The target is the bacterial addiction module toxin RelE: MTQPLIVRAEAEADLAASKLWYDEQHEGLGARFVEEVDATFRRIEANPMAFSFVRGKLRRALVQRFPFGVFYVLTEPHIVVAAVLHAARDPRLWGKRQGAAR

The starting binder is a 121-residue nanobody: QVQLVESGGGLVQPGGSLRLSCAASGITSRSYTIGWYRQAPGKQRELVARSTIGLIPNYADSVKGRFTISRDNDKSTVYLQMNSLKPEDTAVYYCNIRVLDDDTNEVEESWGQGTQVTVSS

Predicted starting complex, target first:
Amino acid sequence: MTQPLIVRAEAEADLAASKLWYDEQHEGLGARFVEEVDATFRRIEANPMAFSFVRGKLRRALVQRFPFGVFYVLTEPHIVVAAVLHAARDPRLWGKRQGAAR
Amino acid sequence: QVQLVESGGGLVQPGGSLRLSCAASGITSRSYTIGWYRQAPGKQRELVARSTIGLIPNYADSVKGRFTISRDNDKSTVYLQMNSLKPEDTAVYYCNIRVLDDDTNEVEESWGQGTQVTVSS
Repeated sequence: MTQPLIVRAEAEADLAASKLWYDEQHEGLGARFVEEVDATFRRIEANPMAFSFVRGKLRRALVQRFPFGVFYVLTEPHIVVAAVLHAARDPRLWGKRQGAAR
Repeated sequence: QVQLVESGGGLVQPGGSLRLSCAASGITSRSYTIGWYRQAPGKQRELVARSTIGLIPNYADSVKGRFTISRDNDKSTVYLQMNSLKPEDTAVYYCNIRVLDDDTNEVEESWGQGTQVTVSS
């Protein structure tokens, strides 16, 4: 079984920052957040086309129990995670992370 | 071109431990994923452990709790610590890297040559 998902360095930084913030709010909450993001990665891997476009070729899968989204593009056969951000963030801000969409 | 060199395989008794190393060179992007796969005779290659990002390691169910993937500080070397080894873990273990071109979202994949792990009495 191939694992075609790759995470951009910026998305890794997003996750790290958000985990730290949640840990500051409540001990152990950051771990719960990371678990739900991981589950979201697995849902994307299982069905990469299941989630709607939000801008151009950028898709968003919502993270359960947290107001975050995993933003990704498909570059068959790979899945590129461009951001892990609050789900309501301005699409123009995270569009820069998907690279030149053509 | 990224090159991968695995080391650390060998013969070990059930219950023993081994630590595999994968040295990567030629990485041209900060956005990449490194992992370990294995292939037993007559079976398909399967994921063992992947470091998607430093906060989310992913493990095959059969190795959870026994194997740990880690990276050094400069992230050019990836390790697989294998504890409580079983005969079922016998396989050739391969290092894999996927490197993302941040401008095009195209991915370059590379594999190592493999290192044999044999768990036998």

The site combines an extended stretch of RelE around Leu5 to Arg8, neighboring strand residues His78 and Val80, and helices that mix hydrophobic Leu15, Val34 and Phe41 with acidic Glu12, Asp38 and Glu45. Numbering runs sequentially along each chain and follows no antibody scheme. Every structure and outcome here is computed rather than measured. Each candidate is made from the parent sequence, meaning the best design so far.

Q: Binder Ile53 rests on target Val7, Glu12 and Leu15, binder Leu100 on target Ile6, Arg8 and Val80, and binder Asp103 pairs backbones with target Ala100. Do lysine, histidine and valine in their respective places hurt or help binding?

A: Neither, by prediction, so the parent sequence stays. The candidate has no reliable placement on RelE from which to read contacts.

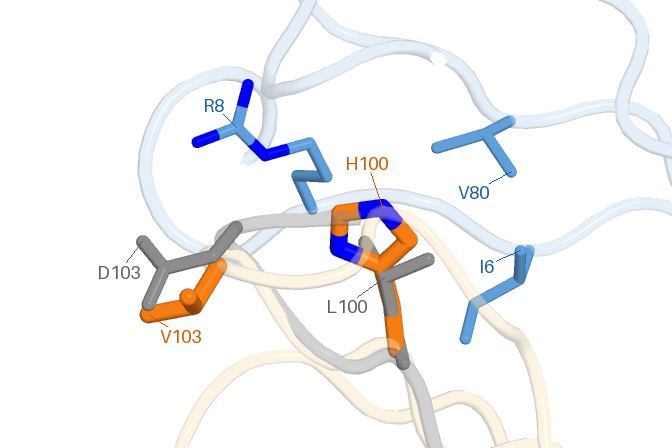
Histidine and valine replace Leu100 and Asp103 near target Ile6, Arg8 and Val80, with old side chains gray, new ones orange and target residues blue. Throughout, dashed lines are the polar contacts of just the one model drawn; the discussion ignores those that don't recur across predictions.

Q: In CDR3, Asn105 hydrogen-bonds to target Arg8 and the Gln98 backbone, and touches Thr75. Does glycine in place of Asn105 reduce binding?

A: Yes, it reduces predicted binding and is dropped. The docking is uncertain, but glycine plausibly removes a polar anchor and loosens the loop.

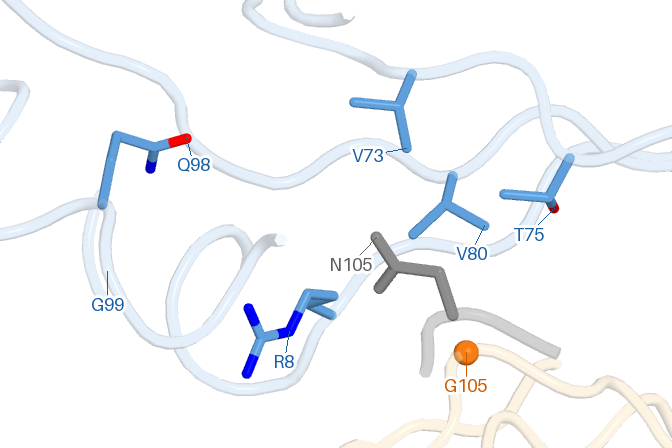
Glycine replaces Asn105 near target Arg8, Thr75 and Gln98.

Q: Binder Thr52 touches target Val7, Gly54 makes a backbone hydrogen bond to target Glu12, and Val107 meets target His78. Do serine, glutamate and proline in their respective places improve, impair or maintain binding?

A: They likely impair it, the prediction says. No dependable complex emerges, and blame cannot be divided among the three.

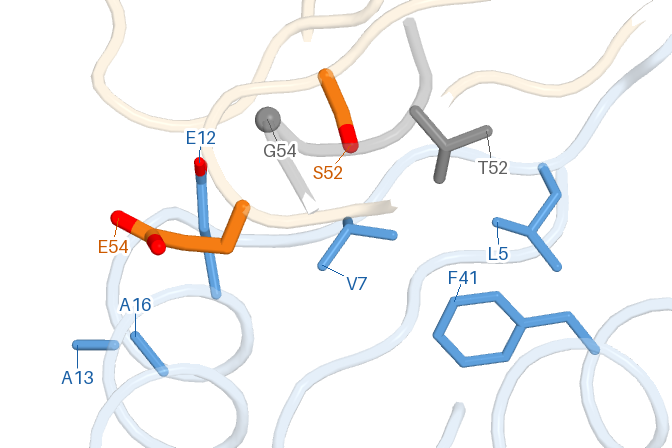
Serine and glutamate replace Thr52 and Gly54, overlaid on the earlier pose near target Val7, Glu12 and Phe41.

Q: Arg98 in CDR3 leans on target Pro4. Does histidine in its place reduce affinity?

A: No, it raises predicted affinity and enters the parent sequence. His98 touches target Pro4, Ile6 and His78, suggesting that a compact ring suits this patch better than a long, charged chain. Binder Thr33 gains a hydrogen bond to the target's Leu5 backbone and Val107 reaches target Ile6, while CDR2 loses some contacts with Glu12, Leu15 and Ala16.

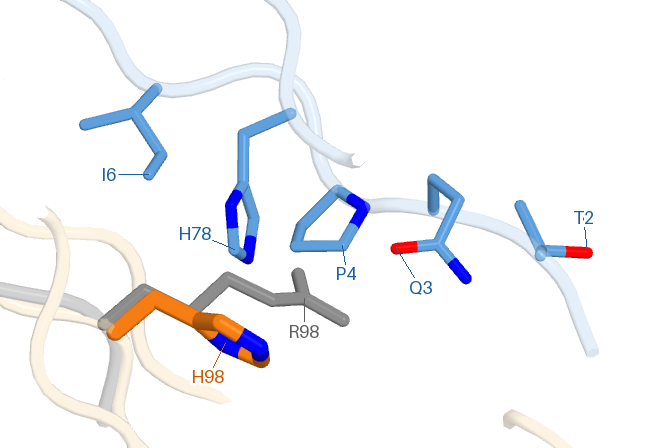
Histidine replaces Arg98 beside target Pro4, Ile6 and His78.

Q: Ile53 in CDR2 now lies against target Glu12. Does binding rise with methionine in its place?

A: No, modelled binding stays about flat, and isoleucine remains. Methionine meets the same residue, so its flexibility apparently adds little.

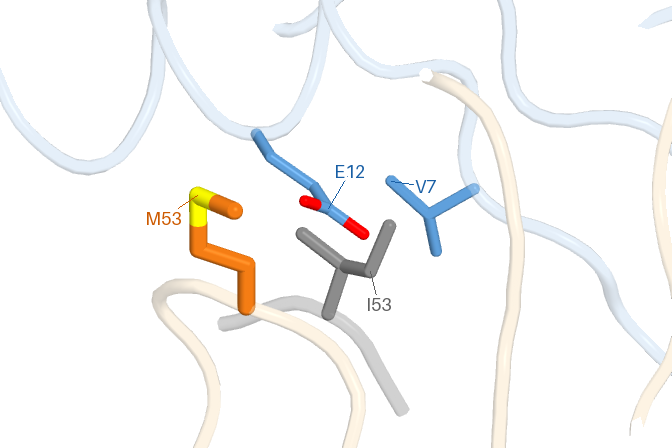
Methionine replaces Ile53 near target Val7 and Glu12.

Q: Binder Arg30 grazes target Ala9 and Glu12, while binder Asn58 and Thr104 make no lasting contact. Do leucine, aspartate and serine in their respective places hurt or help?

A: They are predicted to hurt and are discarded. No trustworthy placement shows why, though a more negative binder may suit the acidic helices poorly.

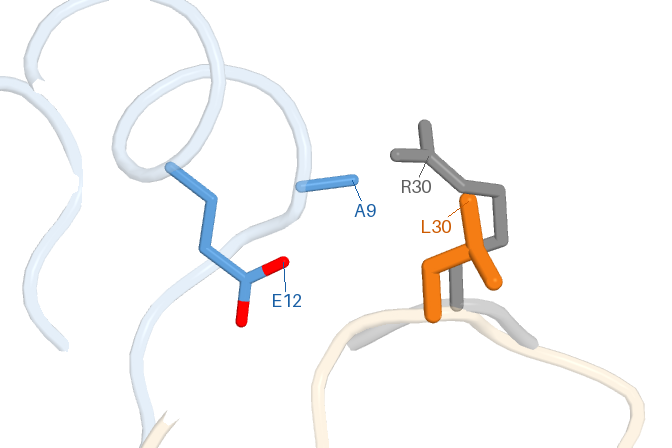
Leucine replaces Arg30 near target Ala9 and Glu12.

Q: Gly54 in CDR2 now only brushes target Glu12 and Leu15. Does glutamate in place of Gly54, on its own, reduce binding?

A: No, it greatly increases predicted binding and is carried forward. Glu54 makes a backbone hydrogen bond to target Glu12, despite their like charges. Binder Ile56 gains contact with target Phe41, and Asn58 hydrogen-bonds to target Asp38. Replacing flexible glycine may steady the whole loop. The same substitution belonged to an earlier losing trio, so a group's result need not describe each member.

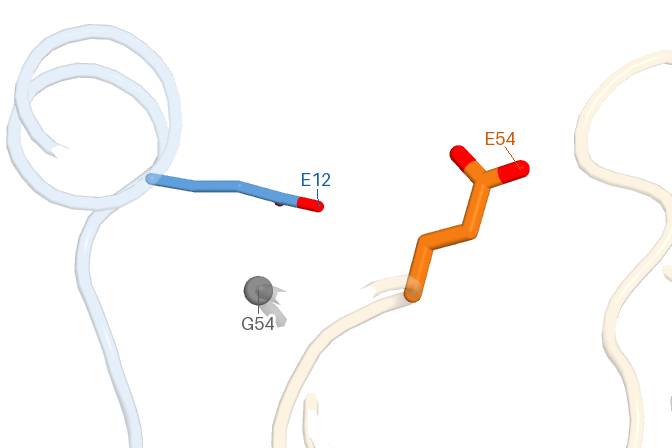
Glutamate replaces Gly54 beside target Glu12, with the old binder overlaid on the new pose.

Q: Ser31 in CDR1 touches target Arg8 and hydrogen-bonds to the Ala9 backbone. Does alanine in its place improve, impair or maintain binding?

A: It likely maintains it, by computation, and the parent sequence stands. Alanine keeps the Arg8 contact without the hydrogen bond. Binder Glu54 and Asp102 lose their backbone bonds to the target, and Asn105 leaves target Thr75, suggesting these contacts are dispensable.

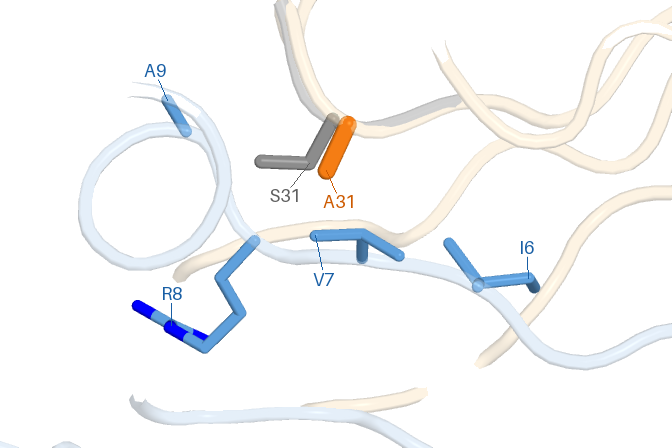
Alanine replaces Ser31 near target Arg8 and Ala9.

Q: Binder Ser31 still meets target Arg8 and Ala9, Thr52 now touches target Phe41, and Pro57 skims target Asp38. Do alanine, isoleucine and threonine in their respective places reduce affinity?

A: No, they raise predicted affinity, and all three join the parent sequence. Ile52 nestles against target Leu5, Val7 and Phe41, while Ala31 and Thr57 make only glancing contact. The neighboring contacts lost with alanine alone disappear again. Fuller hydrophobic packing is a plausible explanation, but no candidate separates Ile52 from Thr57.

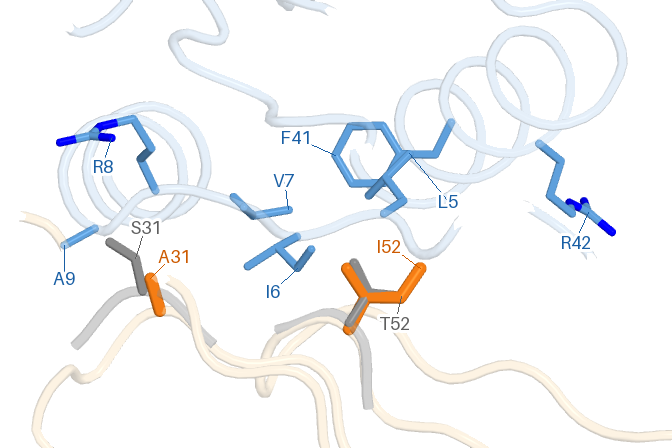
Alanine and isoleucine replace Ser31 and Thr52 near target Leu5, Val7, Arg8 and Phe41.

Q: Binder Glu54 now hardly reaches target Glu12. Does binding rise with arginine in its place?

A: No, predicted binding stays roughly level, and glutamate is kept. Arginine also just grazes Glu12. Since reversing the charge matters so little, the earlier gain here probably came from losing glycine.

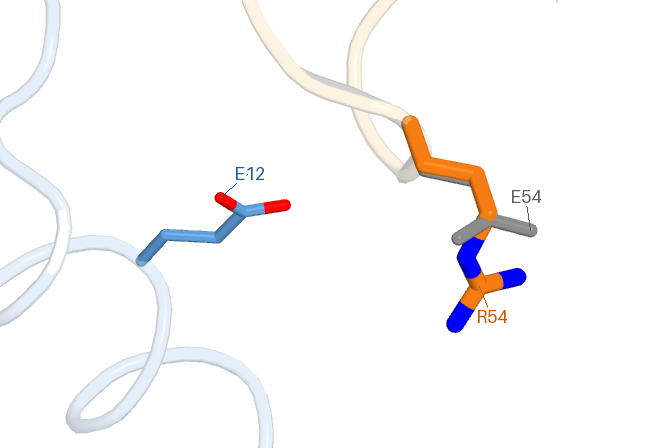
Arginine replaces Glu54 beside target Glu12.

Q: Binder Ala31 lightly brushes target Ile6 through Ala9. Does restoring serine in its place hurt or help?

A: Neither, in the model, so alanine stays. Serine regains its contact with target Arg8 and its bond to Ala9, but binder Asp102 loses its salt bridge with Arg8, perhaps an even trade.

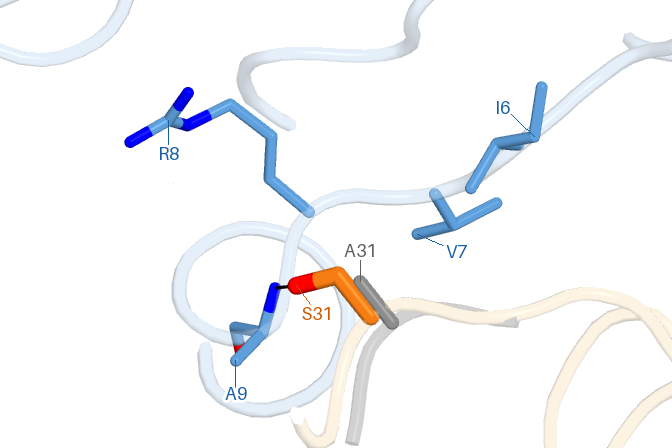
Serine replaces Ala31 alongside target Ile6 through Ala9.

Q: Binder Ile52 sits on target Leu5, Val7 and Phe41, Glu54 grazes target Glu12, and Leu100 touches target Arg8 and Val80. Do leucine, aspartate and asparagine in their respective places reduce binding?

A: Yes, they reduce computed binding and are set aside. Leu52 keeps the same partners, Asp54 makes a backbone bond to like-charged Glu12, and Asn100 shifts to target Ile6. CDR2 gains contacts with target Leu15 and Arg42, but binder Thr33 loses its bond to Leu5. That loss or leucine's departure from Val80 could matter, though neither is isolated.

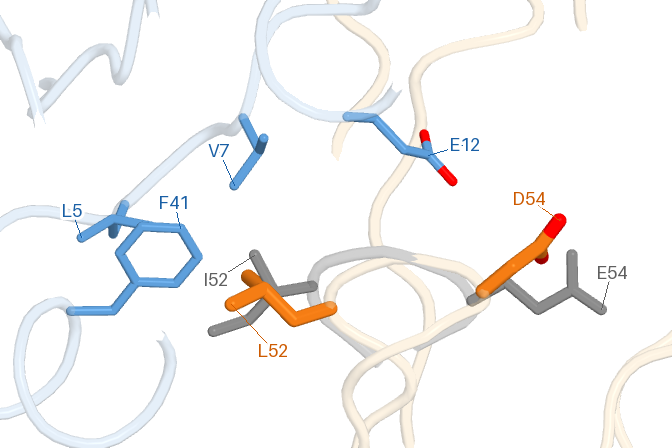
Leucine and aspartate replace Ile52 and Glu54 near target Leu5, Val7, Glu12 and Phe41.

Q: Binder Arg50 forms a salt bridge with target Glu45, His98 rests on target Pro4 and Ile6, and Asp102 bridges to target Arg8. Do proline, tyrosine and asparagine in their respective places improve, impair or maintain binding?

A: They are predicted to impair it severely. Pro50 makes no stable contact, Tyr98 adds target His78, and Asn102 offers Arg8 only a backbone hydrogen bond. Losing both salt bridges is a likely cause, and proline may also distort the binder's backbone.

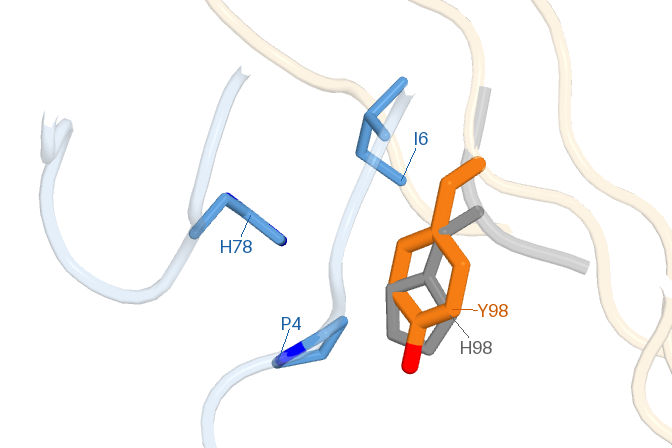
Tyrosine replaces His98 near target Pro4, Ile6 and His78.

Q: Does isoleucine in place of His98, the binder's contact with target Pro4 and Ile6, reduce affinity?

A: Yes, it reduces expected affinity, so histidine stays. Isoleucine keeps both partners, and binder Leu100 even gains target Ile6, so the contacts do not explain the decline. Histidine's flat, polar ring may fit better.

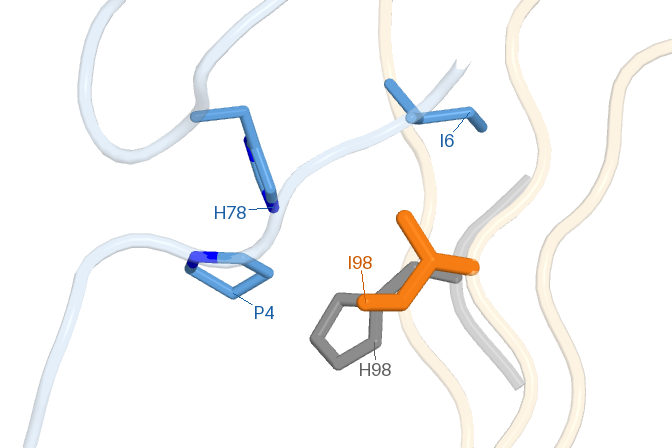
Isoleucine replaces His98 near target Pro4, Ile6 and His78.

Q: Binder Ala31 still skims target Ile6 through Ala9. Does binding rise with leucine in its place?

A: No, predicted binding falls. Leucine presses on target Arg8 and Ala9. Binder Leu55 and Leu100 gain contacts, but Ile56 loses target Val34. Since alanine and serine fare alike, the extra bulk may nudge the binder out of position.

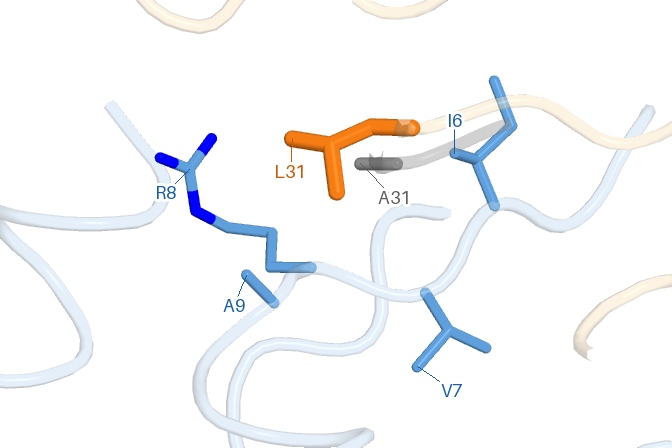
Leucine replaces Ala31 near target Arg8 and Ala9.

Q: Binder Ala31 brushes that same stretch, Thr33 bonds to the target's Leu5 backbone, and Ile56 lies among target Leu15, Val34, Asp38 and Phe41. Do tyrosine, tryptophan and tyrosine in their respective places hurt or help?

A: They hurt badly, by prediction, and are not kept. No credible docking is found. Three large rings probably crowd the interface, though their separate effects are unknown.

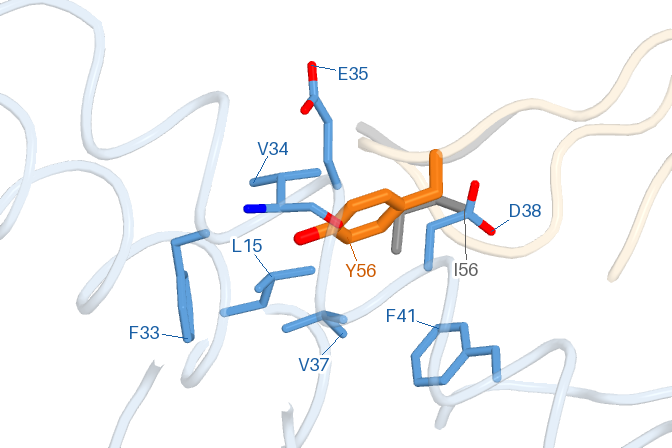
Tyrosine replaces Ile56, overlaid on the earlier pose near target Leu15, Val34, Asp38 and Phe41.

The best design carries Ala31, Ile52, Glu54, Thr57 and His98, and is predicted to bind far better than the start, with a confidently modelled interface: QVQLVESGGGLVQPGGSLRLSCAASGITSRAYTIGWYRQAPGKQRELVARSIIELITNYADSVKGRFTISRDNDKSTVYLQMNSLKPEDTAVYYCNIHVLDDDTNEVEESWGQGTQVTVSS

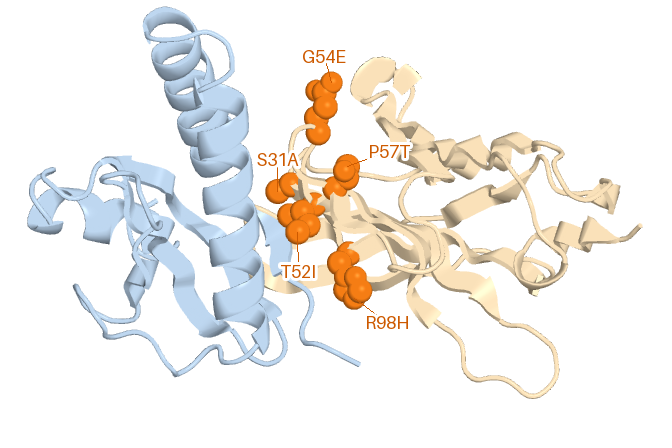
The final complex shows RelE in pale blue and the binder in pale orange, with side chains that differ from the start as orange spheres.

The predictions favor a hydrophobic CDR2, with Ile52 on target Leu5, Val7 and Phe41, and Ile56 on target Leu15, Val34 and Phe41, flanked by binder Ile53 and Leu55. They prefer histidine at binder position 98 against target Pro4 and Ile6, a small residue at 31, and a non-glycine residue at 54, where either charge serves. Binder Leu100 and Val107 cover target Val80 and Ile6.

Around this packing, the favored design pairs binder Arg50 with target Glu45, Asp102 and Asn105 with target Arg8, Asn58 with target Asp38, and Thr33 with the target's Leu5 backbone. The predictions discourage bulk at binder position 31, isoleucine or arginine at 98, and glycine at 105. Less certainly, because these came in groups, they discourage removing both salt bridges or placing large aromatics at 33 and 56.